User: The target is a toxin from Rhodopseudomonas, possibly one domain of it: MARKFRLSEQAEADLNSIWRYIASADVRAANGQIDRLTEAMDLLAEAPLAGRARPEFGAQLRSFFLRGYTIFYVVTPGGIEIARVLHERMDIDPADFS

The starting antibody Fv, numbered sequentially along its heavy (H:) and light (L:) chains, is: VH: QVQLQESGPGLVKPSETLSLTCTVSGGSISSSSIFSGWIRQPPGKGLEWIGSIHHSGSTFYNPSLKSRVTISVDTSKNQFSLKMNSMTAADTAVYYCARNYHTFSGSRRLTRENYVDYWGQGTLVTVSS VL: QSALTQPPSVSGAPGQRVAISCTGSSANIGASNGVHWYQQLPRTAPKLLIYGNNKRPSGVPDRFSGSQSGTSASLVITGLQPEDEADYFCQSGDSSGYSFVFGTGTKVTVL

A model of the two together, with the target as the first chain:
Amino acid sequence: MARKFRLSEQAEADLNSIWRYIASADVRAANGQIDRLTEAMDLLAEAPLAGRARPEFGAQLRSFFLRGYTIFYVVTPGGIEIARVLHERMDIDPADFS
Amino acid sequence: QVQLQESGPGLVKPSETLSLTCTVSGGSISSSSIFSGWIRQPPGKGLEWIGSIHHSGSTFYNPSLKSRVTISVDTSKNQFSLKMNSMTAADTAVYYCARNYHTFSGSRRLTRENYVDYWGQGTLVTVSS
Amino acid sequence: QSALTQPPSVSGAPGQRVAISCTGSSANIGASNGVHWYQQLPRTAPKLLIYGNNKRPSGVPDRFSGSQSGTSASLVITGLQPEDEADYFCQSGDSSGYSFVFGTGTKVTVL
């Protein structure tokens, strides 16, 4: 079928944390942000080179910025694997991708 | 072998406040995807979700009950609690504490999964004069 | 939020197959939420039986299976055994992303 994205365990935890943070004030906004991130992941699966290469954090790692969050992913034969989804104000460390 | 145990009074007078505590053993309530929750079942009837809390303090309540429900957590004791104001005879039920997961999974379309993986034994709360 | 609709009861003889339907709407099952199932033996607490539509926790026999399609889900018990006599509840989330919506419950009777 079409190309797909797959979430790592850390990316699942990241999405849960993002949802909880926003939902404490506004559940509709929380759901909206997750939907936008999902749409971006689906588009990146179809066009994996749309993000920027980030070899300083890991070989083959790429990133894509969307509305205060950065999606970190690697390209796979079937699409992409999402490594992390981090808020723009977080300091990013190579250990975040181990 | 996560275990949940409810504690609190089995009898509450009309108009008073129910207060229950759930003590969790064999697992932490502080995990990222774990919510601590309360569910009730009137005798001979179905299940009704009351609300859930994440250890970070985020709370979520059944809209039909939220005006009179407060759920809190004490991570140092691995416990969480329920307070329900203005009890009536219609609130007579078995009250279960619950360990819930909330997570995202999928490969093109994320599915939001909220389910209970462990239930307490339940405690009957009767509202009577 | 409306409860999910289940038949009040189903029955079967030992060894037979029974199926329990769970009917929801576009706002719950149809919004791609997972459907989960709980078994409640007489005078006991519910226990997780199926999660994520079709996944079995450790210790649940493979004669229990689940599926979801559109706005509906189904629990199937094959090789029905006397100890399967219980109430079965389906459960989904809803469009809010945080609610628990339970089914009306089905009593399975083993003849």
């Amino acid at each position: 079928m079409a190309r797909k994205f797959r979430l790592s365990e850390q990316a699942e935890a990241d999405l849960n944390s993002i949802w909880r943070y926003i939902a404490s004030a506004d559940v509709r906004a929380a759901n909206g942000q997750i939907d936008r991130l999902t749409e971006a992941m689906d588009l990146l699966a179809e066009a994996p080179l749309a993000g920027r290469a980030r070899p300083e954090f890991g070989a083959q790692l790429r990133s894509f910025f969307l509305r205060g969050y950065t999606i970190f992913y690697v390209v796979t034969p079937g699409g992409i694997e999402i490594a992390r989804v981090l808020h723009e104000r977080m300091d990013i460390d190579p250990a975040d991708f181990s | 072998q996560v275990q949940l145990q409810e504690s609190g009074p089995g009898l509450v007078k009309p108009s008073e406040t129910l207060s229950l505590t759930c003590t969790v053993s064999g697992g932490s309530i502080s995990s990222s995807s774990i919510f601590s929750g309360w569910i009730r079942q009137p005798p001979g009837k179905g299940l009704e979700w009351i609300g859930s809390i994440h250890h970070s303090g985020s709370t979520f309540y059944n809209p039909s009950l939220k005006s009179r429900v407060t759920i809190s957590v004490d991570t140092s004791k691995n416990q969480f609690s329920l307070k329900m104001n203005s009890m009536t005879a219609a609130d007579t039920a078995v009250y279960y504490c619950a360990r819930n997961y909330h997570t995202f999974s999928g490969s093109r379309r994320l599915t939001r999964e909220n389910y209970v993986d462990y239930w307490g034994q339940g405690t009957l709360v009767t509202v009577s004069s | 939020q409306s409860a999910l609709t289940q038949p009040p009861s189903v029955s079967g003889a030992p060894g037979q197959r029974v199926a329990i339907s769970c009917t929801g709407s576009s706002a719950n099952i149809g919004a791609s939420n997972g459907v989960h199932w709980y078994q409640q033996l007489p005078r006991t607490a519910p226990k997780l039986l199926i999660y994520g539509n079709n996944k079995r926790p450790s210790g649940v026999p493979d004669r229990f299976s689940g599926s979801q399609s559109g706005t509906s889900a189904s629990l199937v018990i094959t090789g029905l055994q006397p100890e399967d006599e219980a109430d079965y509840f389906c459960q989904s989330g809803d469009s809010s992303g945080y609610s628990f919506v339970f089914g009306t419950g089905t009593k399975v009777t083993v003849l």

Model: Every structure and binding change here is a computational prediction, not an observation.

User: Suppose H:F104T were present in CDR-H3, where the uncertain starting pose leaves H:Phe104 without known contacts. Would this candidate be a poorer predicted binder?

Model: Yes, a poorer one. Its pose is also uncertain, so no contact explains the loss.

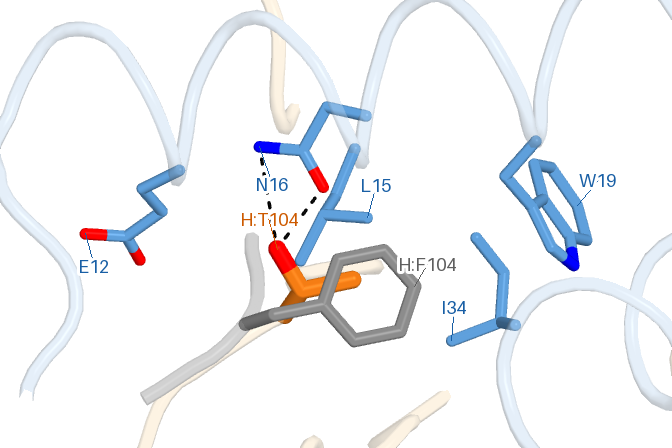
H:F104T (old side chain gray, new orange) is shown with target Asn16, Trp19 and Ile34 (blue). These views use one predicted model apiece and draw its polar contacts as dashes; the discussion ignores those that don't recur across predictions.

User: Describe the change in predicted affinity from H:R108I, replacing another CDR-H3 residue with unknown contacts.

Model: Predicted affinity falls. With a branched hydrocarbon in place of the flexible, charged arginine, the pose remains unresolved, as does the cause.

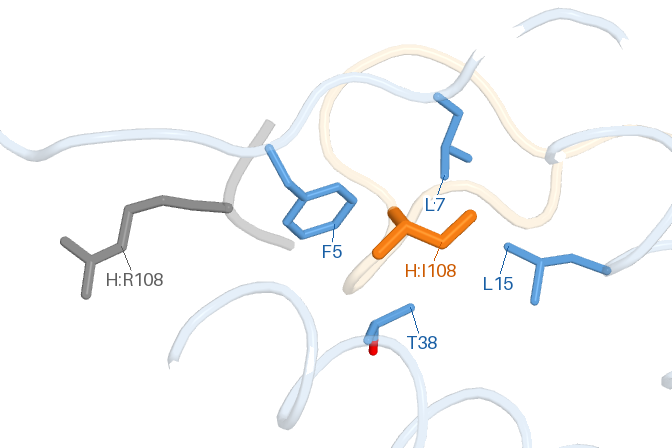
H:R108I is shown with target Phe5 and Leu7, the old binder overlaid on the new pose.

User: How's predicted binding affected by H:H54F? H:His54, in CDR-H2, has no reliable contacts either.

Model: Positively, and this becomes the parent sequence. A credible pose emerges, with H:Phe54 against target Trp19, Ala23 and Val27. That helical surface is nonpolar, so it probably suits a phenyl ring better than polar histidine.

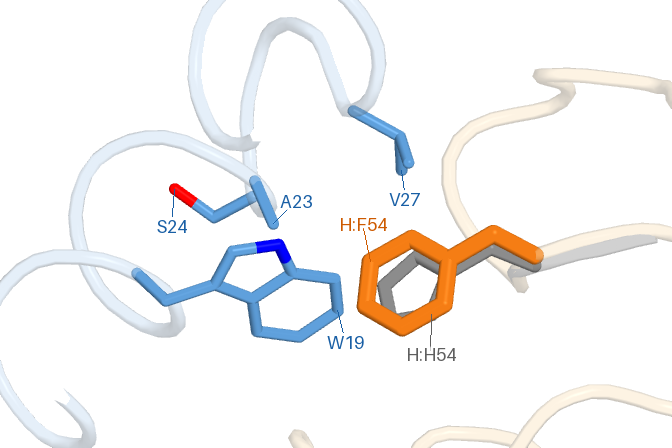
H:H54F is shown with target Trp19, Ala23 and Val27, the old binder overlaid on the new pose.

User: Suppose H:H102W were added in CDR-H3, where H:His102 rests against target Trp19. Would predicted binding be poorer?

Model: Yes, much poorer. The pose becomes unreliable, perhaps because tryptophan's double ring needs more room than this site offers.

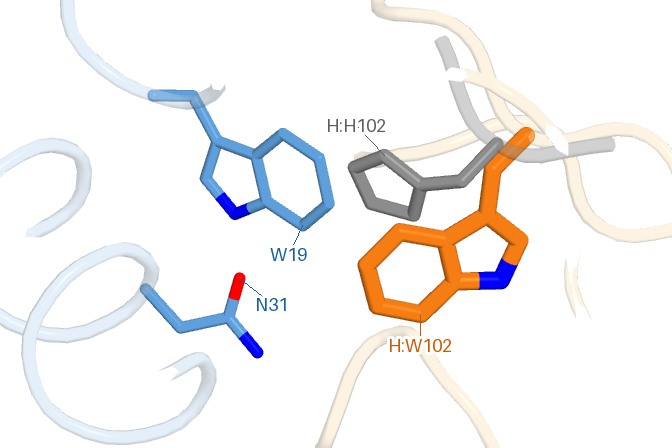
H:H102W is shown with target Trp19 and Asn31.

User: In CDR-H3, the backbone of H:Gly106 hydrogen-bonds to target Glu12. What does H:G106E do to predicted affinity?

Model: It falls. The bond survives, and H:Glu106 adds packing against target Leu7 and Glu12. Placing two negative charges together may cost more than that packing returns.

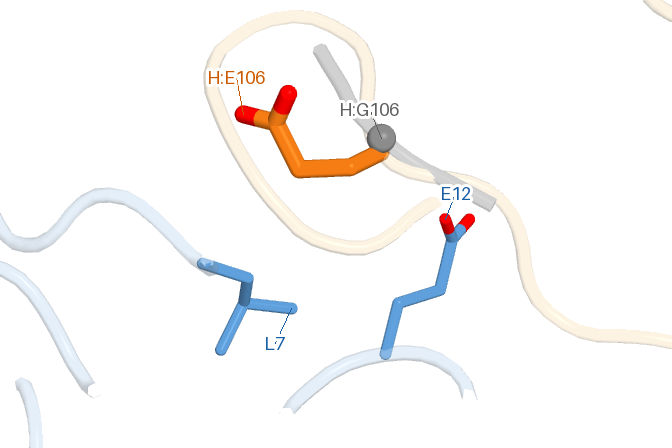
H:G106E is shown with target Leu7 and Glu12.

User: How's predicted binding affected by H:S58A, given that H:Ser58 in CDR-H2 touches target Val27?

Model: It isn't, really, and the parent sequence stays. Alanine makes no lasting target contact, suggesting that the serine contributes little at this stage.

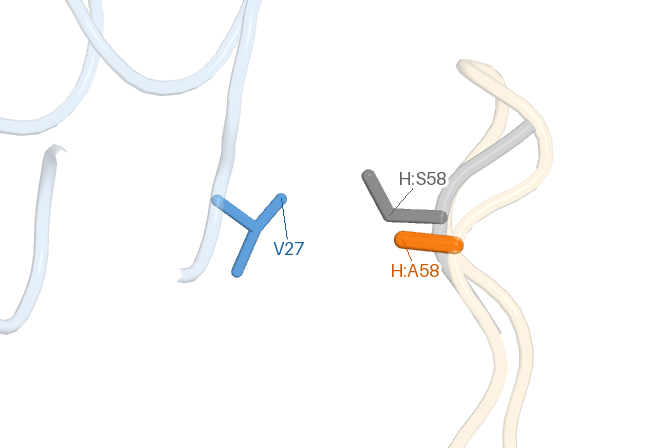
H:S58A is shown with target Val27.

User: Nearby, H:Phe60 lies against target Val27 and Arg28. Would H:F60R make a poorer predicted binder?

Model: Yes, and no dependable pose remains. A ring can cover valine and lie along arginine's side chain, whereas another arginine probably packs less well and repels target Arg28.

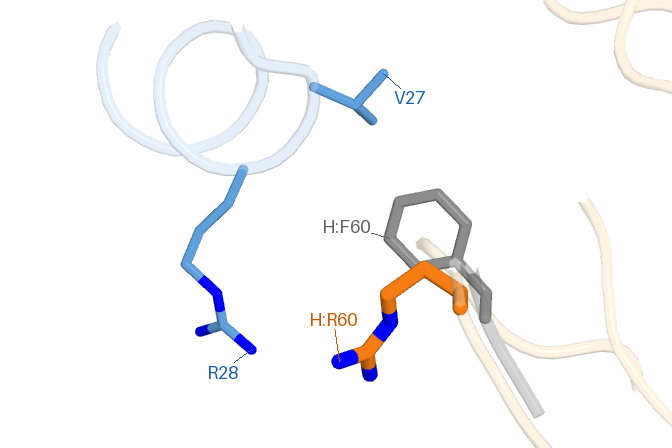
H:F60R is shown with target Val27 and Arg28.

User: H:Arg112 in CDR-H3 hydrogen-bonds to target Asn31 and forms a salt bridge with Asp35. Describe the predicted effect of H:R112M.

Model: Predicted affinity falls sharply, and the pose becomes uncertain. Methionine is long but has neither the charge nor the hydrogen-bond donors these partners appear to need.

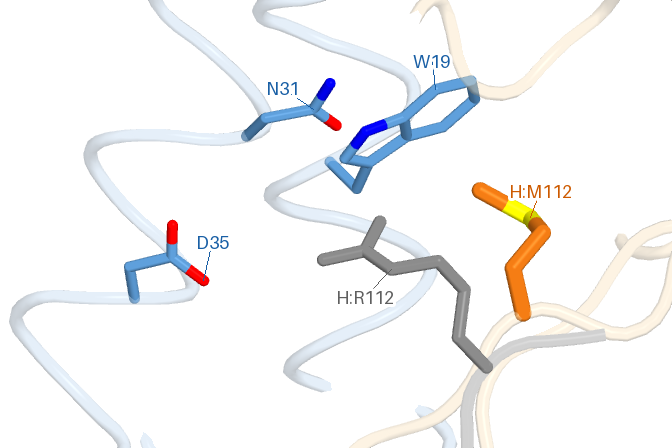
H:R112M is shown with target Asn31 and Asp35.

User: H:Phe104 now packs against target Asn16, Trp19 and Ile34, its backbone hydrogen-bonded to Asn16. How's predicted binding affected by H:F104D?

Model: Very negatively, leaving no trustworthy pose. Aspartate, like threonine earlier, is small and polar, so this largely hydrophobic site probably needs the ring's broad nonpolar face.

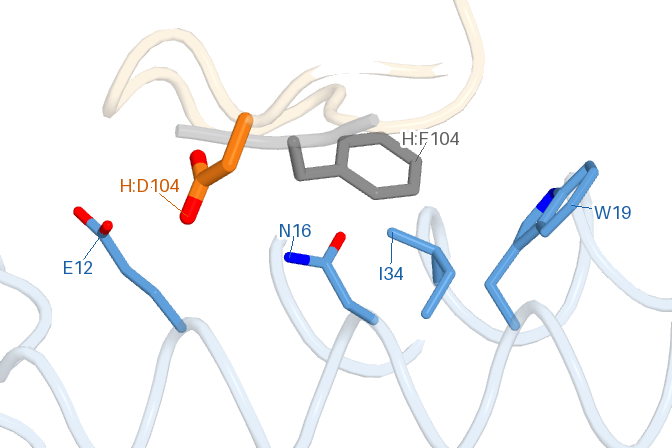
H:F104D is shown with target Asn16, Trp19 and Ile34.

User: Suppose H:L110Y were present in CDR-H3, where H:Leu110 nestles among target Leu7, Leu15 and Thr38. Would predicted binding be poorer?

Model: Yes, far poorer, and the binder has no clear placement. Tyrosine's longer, rigid ring and polar hydroxyl may not fit a space that suits leucine.

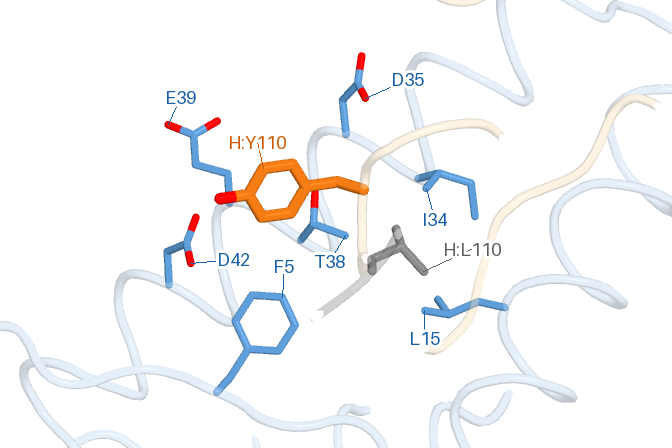
H:L110Y is shown with target Leu15, Ile34 and Thr38, the variant overlaid on the earlier pose.

User: H:Thr103 in CDR-H3 hydrogen-bonds to target Asn16. Describe the change in predicted affinity from H:T103S.

Model: It drops steeply, and the pose becomes doubtful. Serine keeps the hydroxyl, so threonine's methyl group may be what orients that bond or steadies the loop.

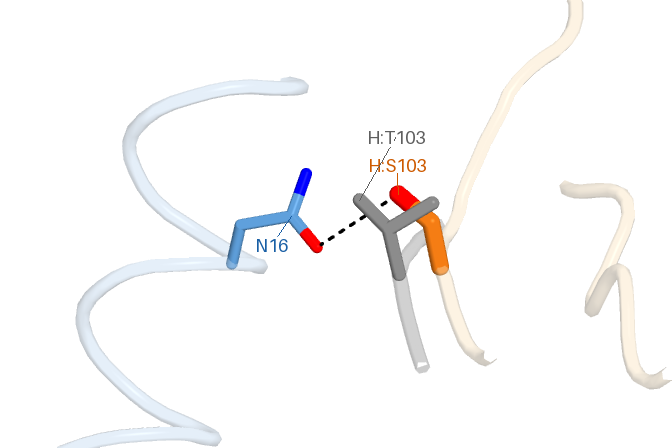
H:T103S is shown with target Asn16.

User: H:Arg108 now just grazes target Phe5 and Arg6, on a strand. How's predicted binding affected by H:R108Q?

Model: Positively, so the parent sequence gains this change. Glutamine grazes the same residues, so contacts don't explain the gain. Removing charge near target Arg6 might help, but isoleucine also did that and fared worse in the starting design, so staying polar and flexible may matter too.

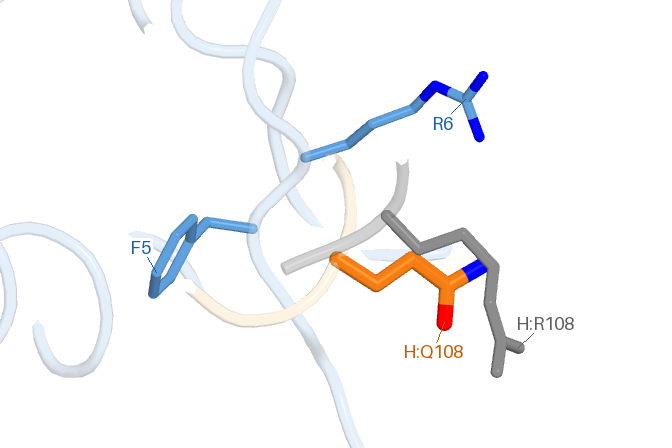
H:R108Q is shown with target Phe5 and Arg6.

User: Suppose this parent sequence carried H:H102W, replacing the histidine still against target Trp19. Would predicted binding be poorer?

Model: Yes, much poorer. Tryptophan touches Trp19, but H:Phe54 loses that contact, H:Ser32 leaves target Arg20, and H:Arg112 loses its hydrogen bond to Asn31. The larger ring seems to displace other parts of the interface.

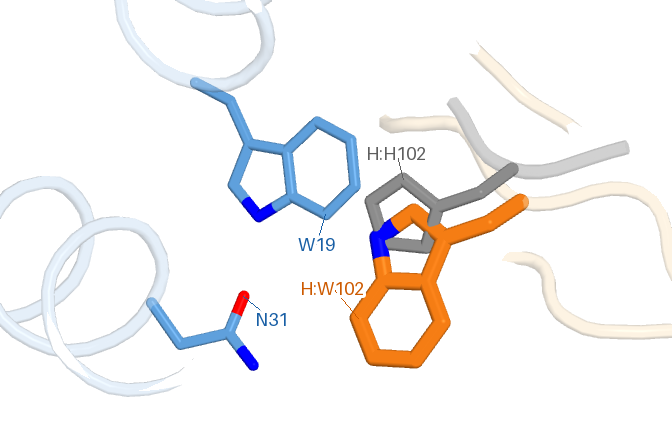
H:H102W is shown with target Trp19 and Asn31.

User: H:Phe35 in CDR-H1 sits against target Trp19 and Val27. What happens to predicted affinity with H:F35M?

Model: It falls sharply. Methionine holds no steady target contact, while H:Ser32 and H:Ser58 come away from target Arg20 and Val27, respectively. A new backbone hydrogen bond from L:Ser96 to Asn31 doesn't compensate. The rigid ring probably supports the surrounding interface.

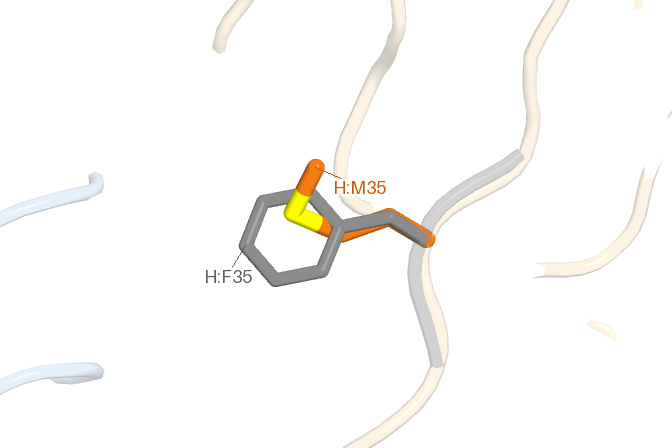
H:F35M is shown with the old binder overlaid on the new pose and no target residue close enough to draw.

User: How's predicted binding affected by L:Y98T in CDR-L3, where L:Tyr98 leans on target Val27 and Arg28?

Model: Positively, and this change joins the parent sequence. Threonine only brushes target Val27 and Asn31, but H:Ser56 and H:Ser58 gain hydrogen bonds to the backbones of target Ala23 and Val27, respectively. Removing bulk may let CDR-H2 settle closer.

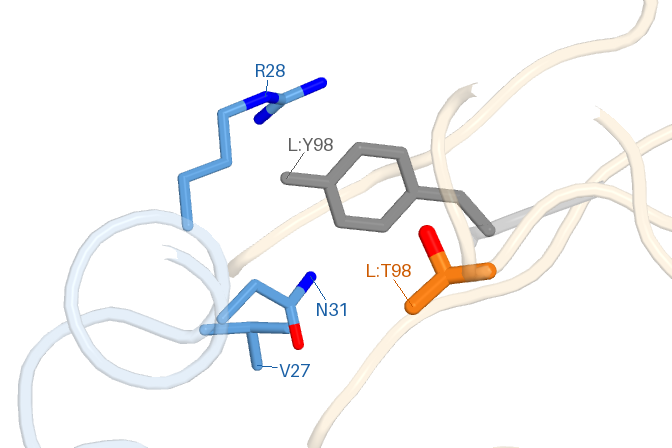
L:Y98T is shown with target Val27, Arg28 and Asn31.

User: H:His102 still contacts target Trp19. With the light chain altered, would H:H102W make a poorer predicted binder?

Model: Yes, far poorer. Tryptophan keeps the Trp19 contact, but H:Arg112 again loses its bond to target Asn31. The same penalty in different parent sequences suggests a real size limit in the modelled site.

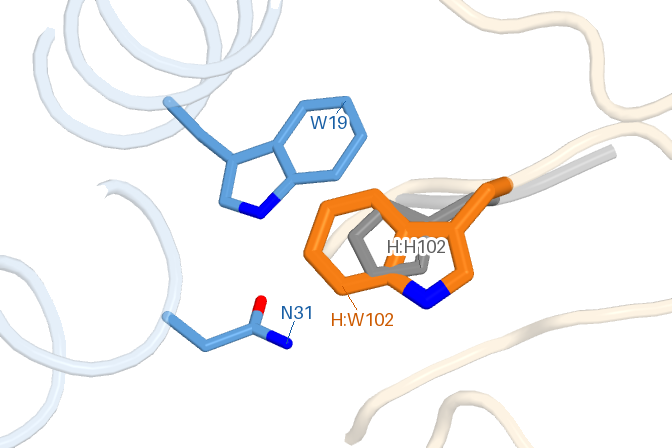
H:H102W is shown with target Trp19 and Asn31.

User: L:Ser96 in CDR-L3 makes only glancing contact with target Asn31. Describe the change in predicted affinity from L:S96R.

Model: Predicted affinity holds steady, and the parent sequence stays. Arginine's contact with Asn31 is just as faint, so this position probably lies at the rim, with room to spare.

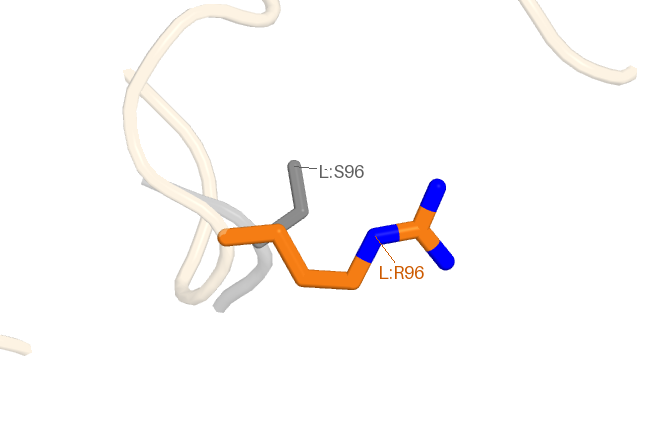
L:S96R is shown with no target residue close enough to draw.

User: How's predicted binding affected by H:F35L, replacing the ring against target Trp19 and Val27?

Model: Very negatively. Leucine has no persistent target contact, both new CDR-H2 hydrogen bonds vanish, and H:Ser58 stops touching Val27. Together with methionine, this suggests that hydrophobicity alone cannot replace the ring's flat shape and reach.

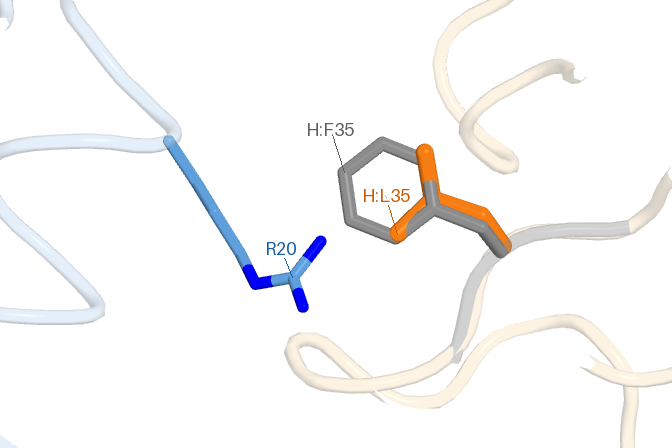
H:F35L is shown with target Arg20, the old binder overlaid on the new pose.

User: Which design is best overall?

Model: The one carrying H:H54F + H:R108Q + L:Y98T, which has a confidently modelled interface and far better predicted binding than the start: VH: QVQLQESGPGLVKPSETLSLTCTVSGGSISSSSIFSGWIRQPPGKGLEWIGSIFHSGSTFYNPSLKSRVTISVDTSKNQFSLKMNSMTAADTAVYYCARNYHTFSGSQRLTRENYVDYWGQGTLVTVSS VL: QSALTQPPSVSGAPGQRVAISCTGSSANIGASNGVHWYQQLPRTAPKLLIYGNNKRPSGVPDRFSGSQSGTSASLVITGLQPEDEADYFCQSGDSSGTSFVFGTGTKVTVL

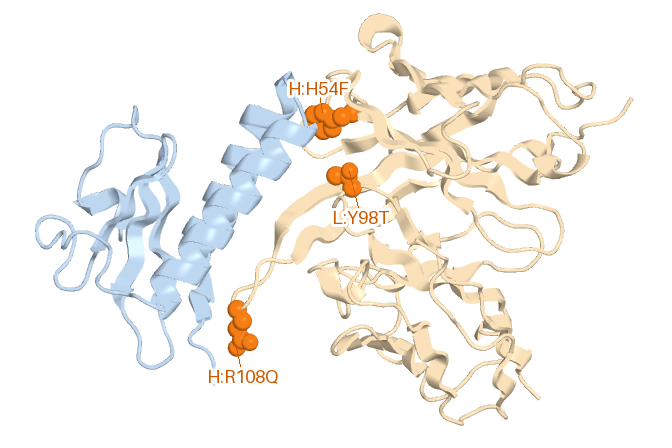
The final complex shows the target in pale blue, the binder in pale orange and the changed side chains as orange spheres.

User: What does this target want from a binder?

Model: The predictions favor aromatic packing on its helical surface around Trp19, Ala23, Val27 and Ile34, supplied by H:Phe35, H:Phe54, H:Phe60 and H:Phe104. They also favor a close fit in CDR-H3: compact H:His102 against target Trp19, H:Leu110 against Leu7, and the hydrogen bonds of H:Thr103 to Asn16 and H:Arg112 to Asn31.

Toward the edges, they prefer neutral, polar glutamine at H:108 and a small residue at L:98, which appears to let CDR-H2 serines reach the target's backbone. L:96 tolerates serine or arginine.

They disfavor replacing those phenylalanines with nonaromatic residues, enlarging H:102 or H:110, trimming H:Thr103, removing the polar tip of H:Arg112, and placing like charges beside target Glu12 or Arg28.